Side chain substitutions in a minibinder against MsrA

The target is peptide methionine sulfoxide reductase MsrA.

Target sequence: MQTIILGGGCFWCTESVFSHVKGVIDVTSGYMGGDEVTANYKAVCGGDTGHIEVIKVDFDETIIPLETVLDIFFATHDPTTQDRQGNDVGRQYASVVFYTDEAQQKPTIDRVIGKLRDEQGIKVVTEVHPAAQFFPAEDYHQDYYANNPTQSYCNFVIPPKLAKLKQYFSGFMIEQ

Starting binder sequence: QRYKFPGGIYTREELKKIIKLSGKKYGEYLSDDEIDITLEYFLENRDLLENFLEQNKDIKKKVR

In silico complex, binder last:
């Protein structure tokens, strides 16, 4: 089992995508990059805490390889906008990969980003860092879309991402 | 082809326009292929599509 921490904009969106992925054991929404005192949703929404909205992904690498986890991540968010995702502007919405094991994970992260740049001409601005302390978000943020299926923001931005998961990663999508 | 919902009847092209304009509202600029696969996902998840259409009544008026 491996752990990787991913920032791809609003963590409701990235959490929803990865909750549908085979081989993902657990997905936890939270914060990374700031301190414990400001590791709460209200403070982080101000955009001045250093925290990034992230998901902590625990996955079984014998079922889903790290490269596929990263391919799903990059297919389901915009990695080209510094400190922004769509209309969500701020440091908390940065595109970031936090690795938990440099030797095991960093070569694959670099290869995936390199393919995006070299083969697709994508100007990837995604930051790559060693993981810091992970702070879980409050319980009501966990499984947010599943628990709030009529929330208008989620209904605009999440279905296209799930459609991509189904279309391009069907072997790794959990049946609904 | 026409798709029936409690809120009305839509053509495939009307549904695609609603998806495209809704995406732009949140800074999501979907390609034609992304719009097509998103519509197919919605058609397989009709409760989700119904909620989406209800939440996009203002866009519905623009495409009719």
């Amino acid at each position: 089992m491996q752990t990787i921490i991913l920032g791809g904009g609003c963590f409701w969106c990235t959490e929803s995508v990865f909750s549908h992925v085979k081989g993902v054991i657990d997905v936890t929404s939270g914060y990374m990059g700031g301190d414990e005192v400001t590791a709460n949703y209200k403070a982080v929404c101000g955009g001045d805490t250093g925290h990034i909205e992230v998901i902590k992904v625990d996955f079984d690498e014998t079922i889903i390889p790290l490269e596929t986890v990263l391919d799903i991540f990059f297919a389901t968010h915009d990695p080209t906008t510094q400190d922004r995702q769509g209309n969500d502007v701020g440091r908390q919405y940065a595109s970031v990969v936090f690795y938990t094991d440099e030797a095991q994970q960093k070569p694959t992260i670099d290869r995936v980003i390199g393919k995006l740049r070299d083969e697709q001409g994508i100007k990837v601005v995604t930051e790559v860092h060693p993981a810091a302390q992970f702070f879980p978000a409050e319980d009501y943020h966990q499984d947010y879309y599943a628990n709030n299926p009529t929330q208008s923001y989620c209904n605009f931005v999440i279905p296209p991402k799930l459609a991509k998961l189904k279309q391009y990663f069907s072997g790794f999508m959990i049946e609904q | 082809q026409r798709y029936k919902f409690p809120g009305g009847i839509y053509t495939r092209e009307e549904l695609k326009k609603i998806i495209k304009l809704s995406g732009k509202k949140y800074g999501e600029y979907l390609s034609d292929d992304e719009i097509d696969i998103t519509l197919e996902y919605f058609l397989e998840n009709r409760d989700l599509l119904e909620n989406f259409l209800e939440q996009n009544k203002d866009i519905k008026k623009k495409v009719r």

All structures and outcomes below come from computed models of the binding interface, not from measurements.

1. The predicted binding call for E28Y+L30N+F52K is a loss. Binder Leu30 rests against target Pro160, which the polar Asn hardly reaches. Tyr28 adds target Gly86 to its Val157 contact, while Lys52 keeps touching target Phe156 but has no ring to offer it. Weaker nonpolar contact may explain the drop.

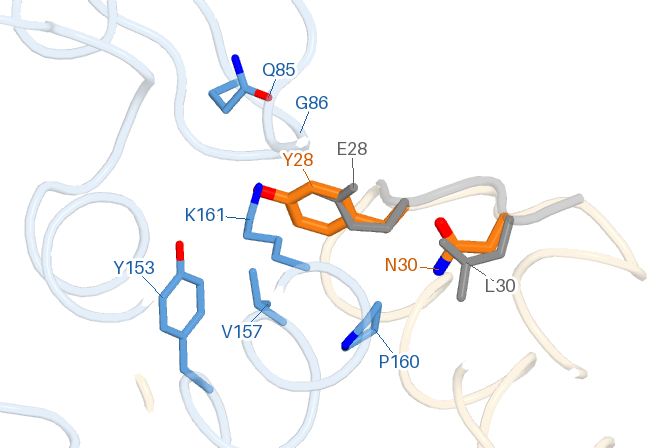
E28Y and L30N near target Gly86, Val157 and Pro160, with old side chains in gray, new ones in orange and target residues in blue. Here and below, any dashes link polar atoms that lie close in one sampled model; the discussion ignores those that don't recur across predictions.

2. With G27S+I37T+N56W in place, the target is predicted to be engaged far worse than by the starting design. Ser27 and Thr37 hydrogen-bond to target Asn87 and Gln167 respectively, and Trp56 keeps contact with target Phe156. However, the smaller Thr no longer reaches target Lys164, so the new bonds may be poor compensation for lost nonpolar surface.

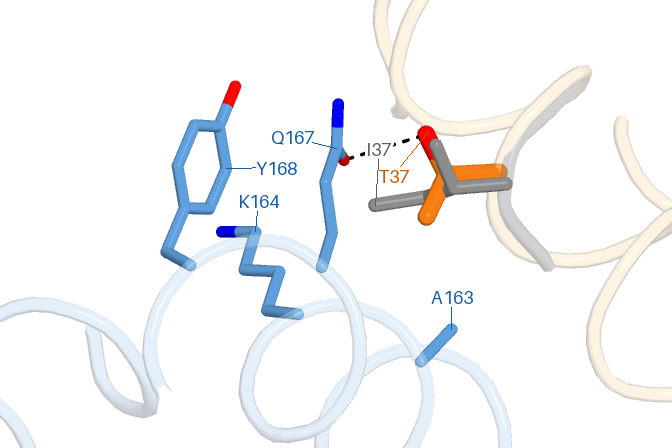
I37T with target Ala163, Lys164 and Gln167.

3. On a quick pass, E34I+E44D+L48I seems binding-neutral in the model. Ile34 still leans on target Lys164 but gives up the salt bridge, suggesting that this charge pair is dispensable. Asp44 preserves the bridge to target Lys166, and Ile48, like Leu, only grazes the target. The starting design stays.

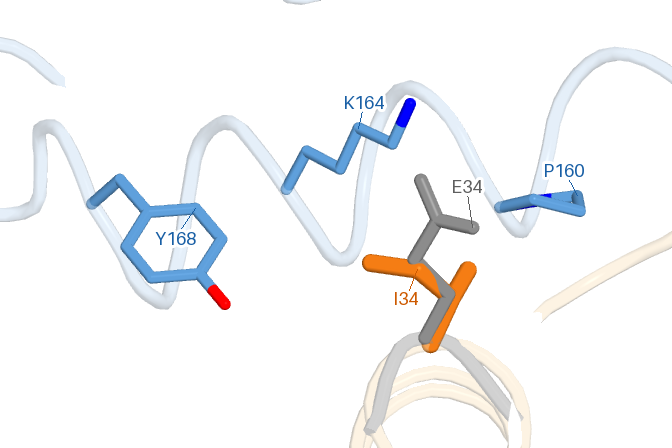
E34I with target Pro160, Lys164 and Tyr168.

4. The computed call for G7I+N51I+Q55N is a gain. In binder helix 3, Asn51 only skims the surface, whereas Ile settles against target Thr150 and Asn155, a plausible source of the improvement. The shorter Asn55 keeps its hydrogen bond to the target Thr150 backbone but loses the one to Asn155. Ile7 makes no lasting contact. All three substitutions carry forward.

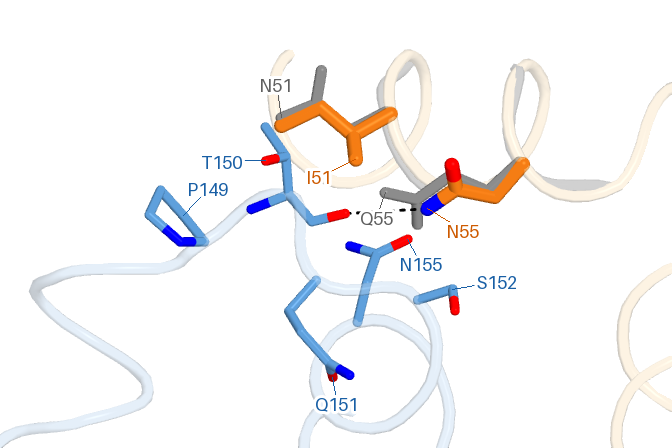
Q55N and N51I with target Thr150, Ser152 and Asn155.

5. With T38G+F42Y+I51N, modelled engagement is far worse than for the best design so far. No reliable bound arrangement emerges, so the new contacts are unknown. Binder Thr38 and Phe42 ordinarily cover target Pro160 and Pro159, and Gly both removes a side chain there and could loosen helix 2.

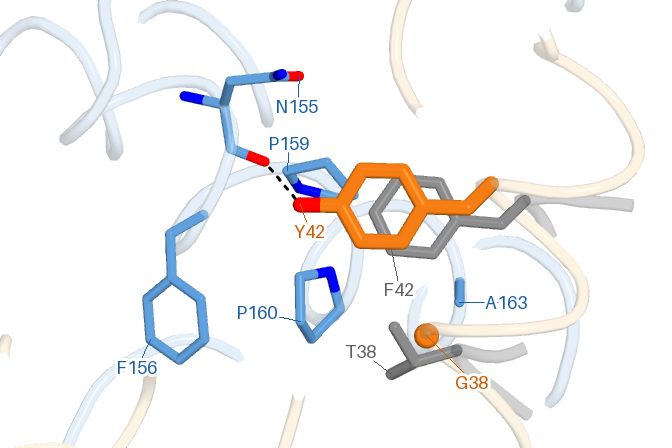
F42Y and T38G with target Pro159 and Pro160.

6. At first look, G23L+K24H+I37H seems to hurt predicted binding badly. Ile37 spans target Ala163, Lys164 and Gln167, but His reaches only Gln167. Leu23 finds target Pro160, yet binder Ser22, Glu28 and Leu30 all leave target Phe156, perhaps displaced by the added bulk. His24 has no stable contact.

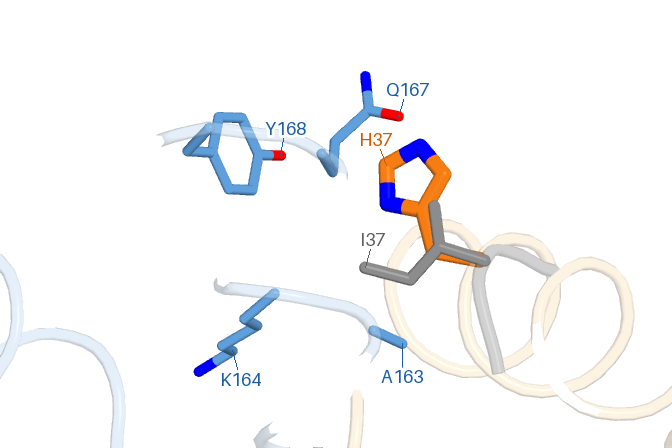
I37H with target Ala163, Lys164 and Gln167.

7. The predicted call for G23M+Y26N+Y41W is a large loss. The ring of Tyr26 in helix 1 lies against target Tyr153, Phe156 and Val157, and of these Asn retains only Phe156. Met23 reaches target Phe156 and Pro160, but binder residues 22, 28 and 30 again leave Phe156. Trp41 keeps the same partners as Tyr, so suspicion falls mainly on helix 1.

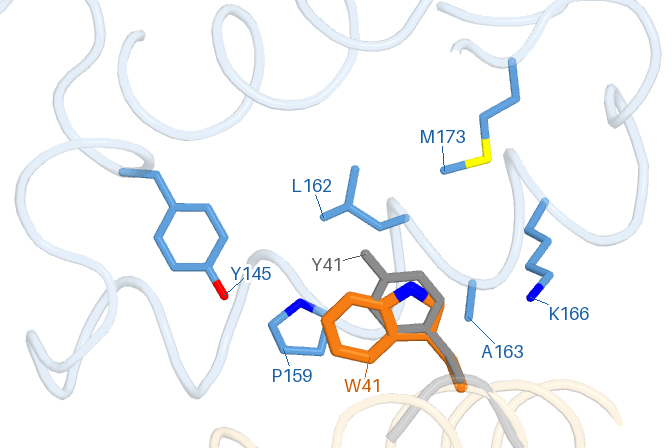
Y41W with target Pro159, Leu162 and Ala163.

8. With L30V+I37R+F42L, the model has the target engaged far worse than by the best design so far. The shorter Val30 loses target Phe156 and Pro160, while Leu42 still meets target Pro159. Arg37 hydrogen-bonds to target Gln167 but brings positive charge near Lys164, which may be why binder Glu34 loses its salt bridge there.

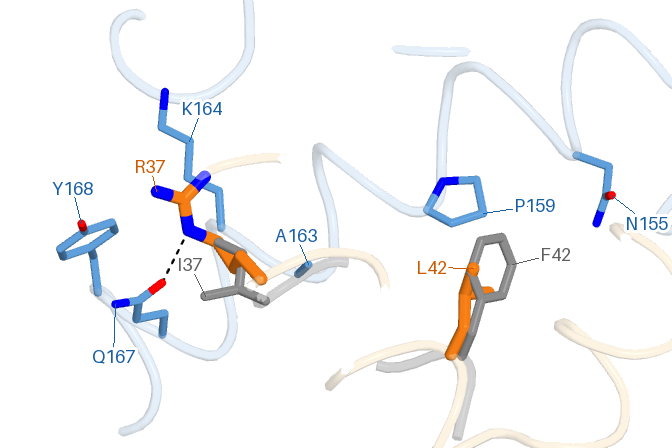
I37R and F42L with target Pro159, Lys164 and Gln167.

9. A quick read of T38V+F42Y+I51N suggests much weaker predicted binding. Val38 keeps target Pro160, and Tyr42 adds a hydrogen bond to the target Asn155 backbone, but Asn51 loses Asn155 and binder Leu30 slips off target Phe156 and Pro160. Compared with candidate 5, Val in place of Gly38 restores a bound model without rescuing the outcome.

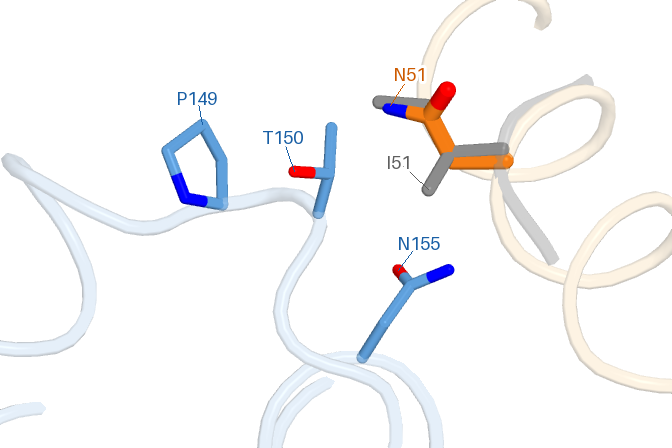
I51N with target Pro149, Thr150 and Asn155.

10. The computed call for E28D+L30A+N45G is a heavy loss, and the binder cannot be placed with confidence. Binder Glu28 and Leu30 normally touch target Phe156, with Leu30 also on Pro160, so shortening both probably uncovers this nonpolar patch. Asn45 has no regular target contact to lose.

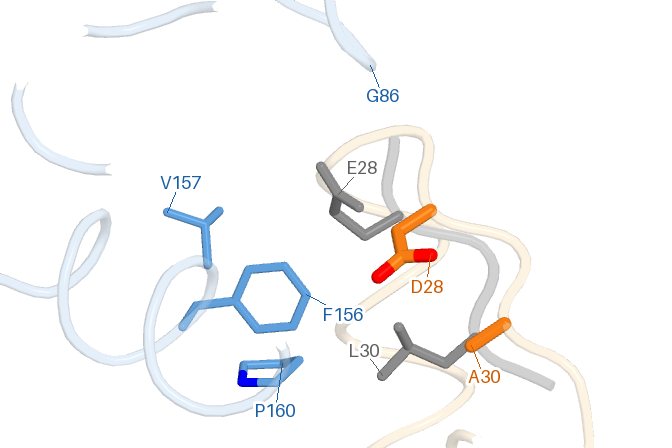
E28D and L30A with target Phe156, Val157 and Pro160.

11. With T38V+Y41D+N45V in place, predicted engagement falls far below that of the best design so far. The model finds no dependable complex. Binder Tyr41 normally covers target Pro159, Leu162 and Ala163, a nonpolar surface likely ill suited to a short, charged Asp.

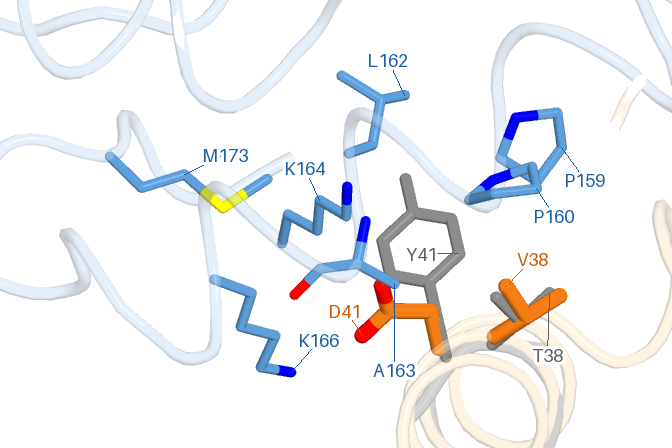
Y41D and T38V, laid onto the earlier design's pose, with target Pro159, Pro160, Leu162 and Ala163.

12. On a first pass, I37G+Y41N+F42Y seems to hurt binding severely in the model. Again the docking is too uncertain to read. Gly37 and Asn41 remove the large side chains that flank target Ala163, presumably stripping helix 2 of much of its binding face.

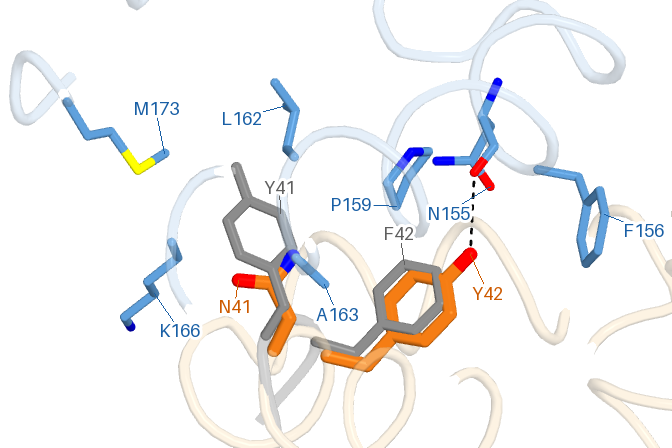
Y41N and F42Y with target Pro159, Leu162 and Ala163.

13. The predicted call for I19M+E34D+T38V is a large loss. Asp34 keeps the salt bridge to target Lys164 but no longer lies along it. Met19 only brushes target Phe156, as Ile does, and Val38 stays on target Pro160. Elsewhere, binder Lys25, Tyr26 and Leu30 lose target Asn87, Val157 and Phe156 respectively. Such mild local changes do not readily explain the size of the drop.

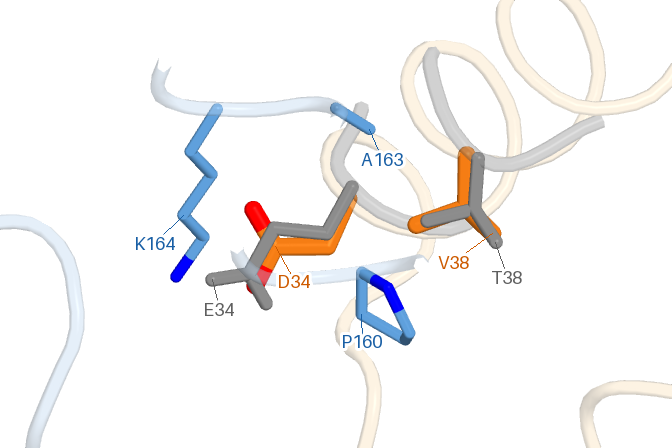
T38V and E34D with target Pro160 and Lys164.

14. With R2K+Y41W+F52M, the target is predicted to be engaged better than by the best design so far. Trp41 offers a broader ring to target Pro159, Leu162 and Ala163, which may help and would put the blame for candidate 7 on its other changes. Met52 keeps the contacts of Phe with target Asn155 and Phe156, and Lys2 has no steady partner. Binder Ile19 now reaches target Phe156, and Tyr26 hydrogen-bonds to the target Ser152 backbone. All three substitutions are kept.

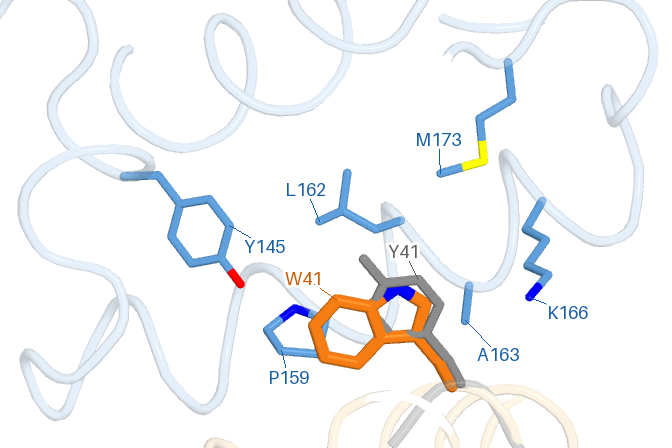
Y41W with target Pro159, Leu162, Ala163 and Met173.

15. At a glance, P6E+K25R+D33E seems to hurt modelled binding. Arg25 keeps the backbone hydrogen bond to target Asn87, Glu33 gains a bond to target Tyr168, and Glu6 makes no lasting contact. Binder Tyr26 loses its bond to target Ser152, and Leu48 leaves target Pro149. The contacts at the substituted positions give no clear cause.

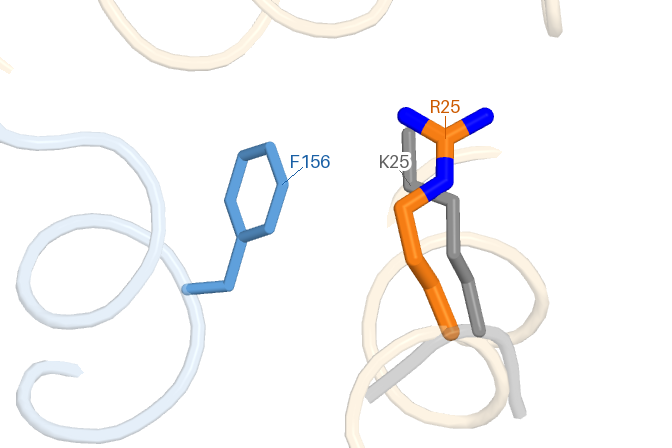
K25R with target Phe156.

16. The computed call for I37L+W41Y+I51N is a loss. Leu37 holds target Ala163 and Gln167 but misses Lys164, suggesting that shape matters as well as hydrophobicity. Tyr41 and Asn51 keep the same target partners, though with less nonpolar surface. The Ser152 bond and Pro149 contact disappear as in candidate 15.

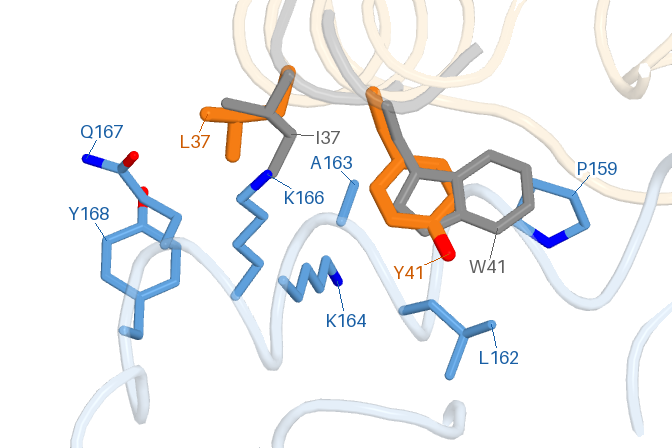
W41Y and I37L with target Pro159, Ala163, Lys164 and Gln167.

17. With S22A+N56H+K60A in place, predicted engagement is better than for the best design so far. Ala22 meets target Phe156 without the hydroxyl of Ser, and His56 reaches that ring where Asn no longer does. Both could suit an aromatic surface, although Trp56 appears in a heavy loss, so a ring alone guarantees nothing. Ala60 has no stable contact. Binder Tyr26 trades target Ser152 for a backbone bond to Asn87. All three substitutions are kept.

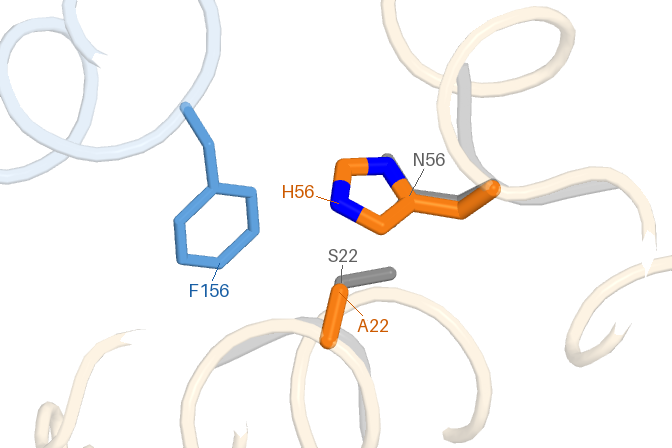
S22A and N56H with target Phe156.

Candidate 17 is the best overall and is predicted to bind far better than the start. It carries R2K+G7I+S22A+Y41W+N51I+F52M+Q55N+N56H+K60A, accepted in groups, so no single substitution can claim the gain.

Final binder sequence: QKYKFPIGIYTREELKKIIKLAGKKYGEYLSDDEIDITLEWFLENRDLLEIMLENHKDIAKKVR

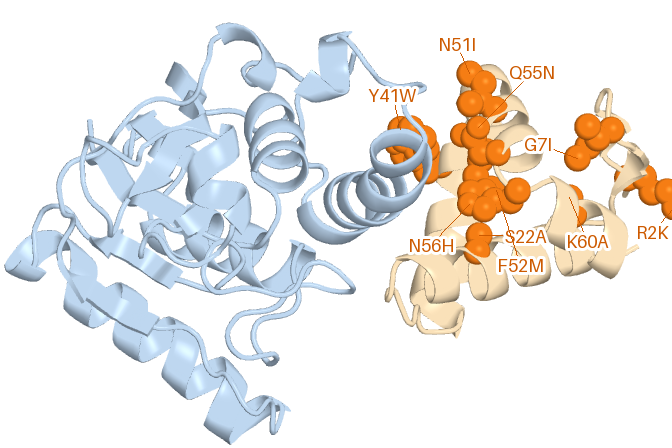
The final complex, with the target in pale blue, the binder in pale orange and side chains that differ from the start as orange spheres.

For this target, the predictions favor close, mostly nonpolar coverage of the surface from Phe156 to Ala163. Binder Ile19, Ala22, Tyr26, Met52 and His56 surround target Phe156, with the Tyr26 ring extending to Tyr153 and Val157. Binder Leu30 and Thr38 cover target Pro160, and Phe42 covers Pro159. Position 41 suits a large aromatic such as Trp, while Ile is favored at 37, across target Ala163, Lys164 and Gln167, and at 51, against Thr150 and Asn155.

At the edges, binder residues 25 and 26 make backbone hydrogen bonds with target Asn87. Either Glu or Asp at 44 can pair with target Lys166, and the salt bridge from Glu34 to target Lys164 looks optional.

The predictions argue against bulk at binder position 23, shorter or more polar side chains at 26, 30 and 41, and positive charge beside target Lys164. Every candidate that changes 37, 38 or 42 also loses, though always alongside other substitutions. In these models, extra hydrogen bonds repeatedly fail to make up for lost nonpolar contact.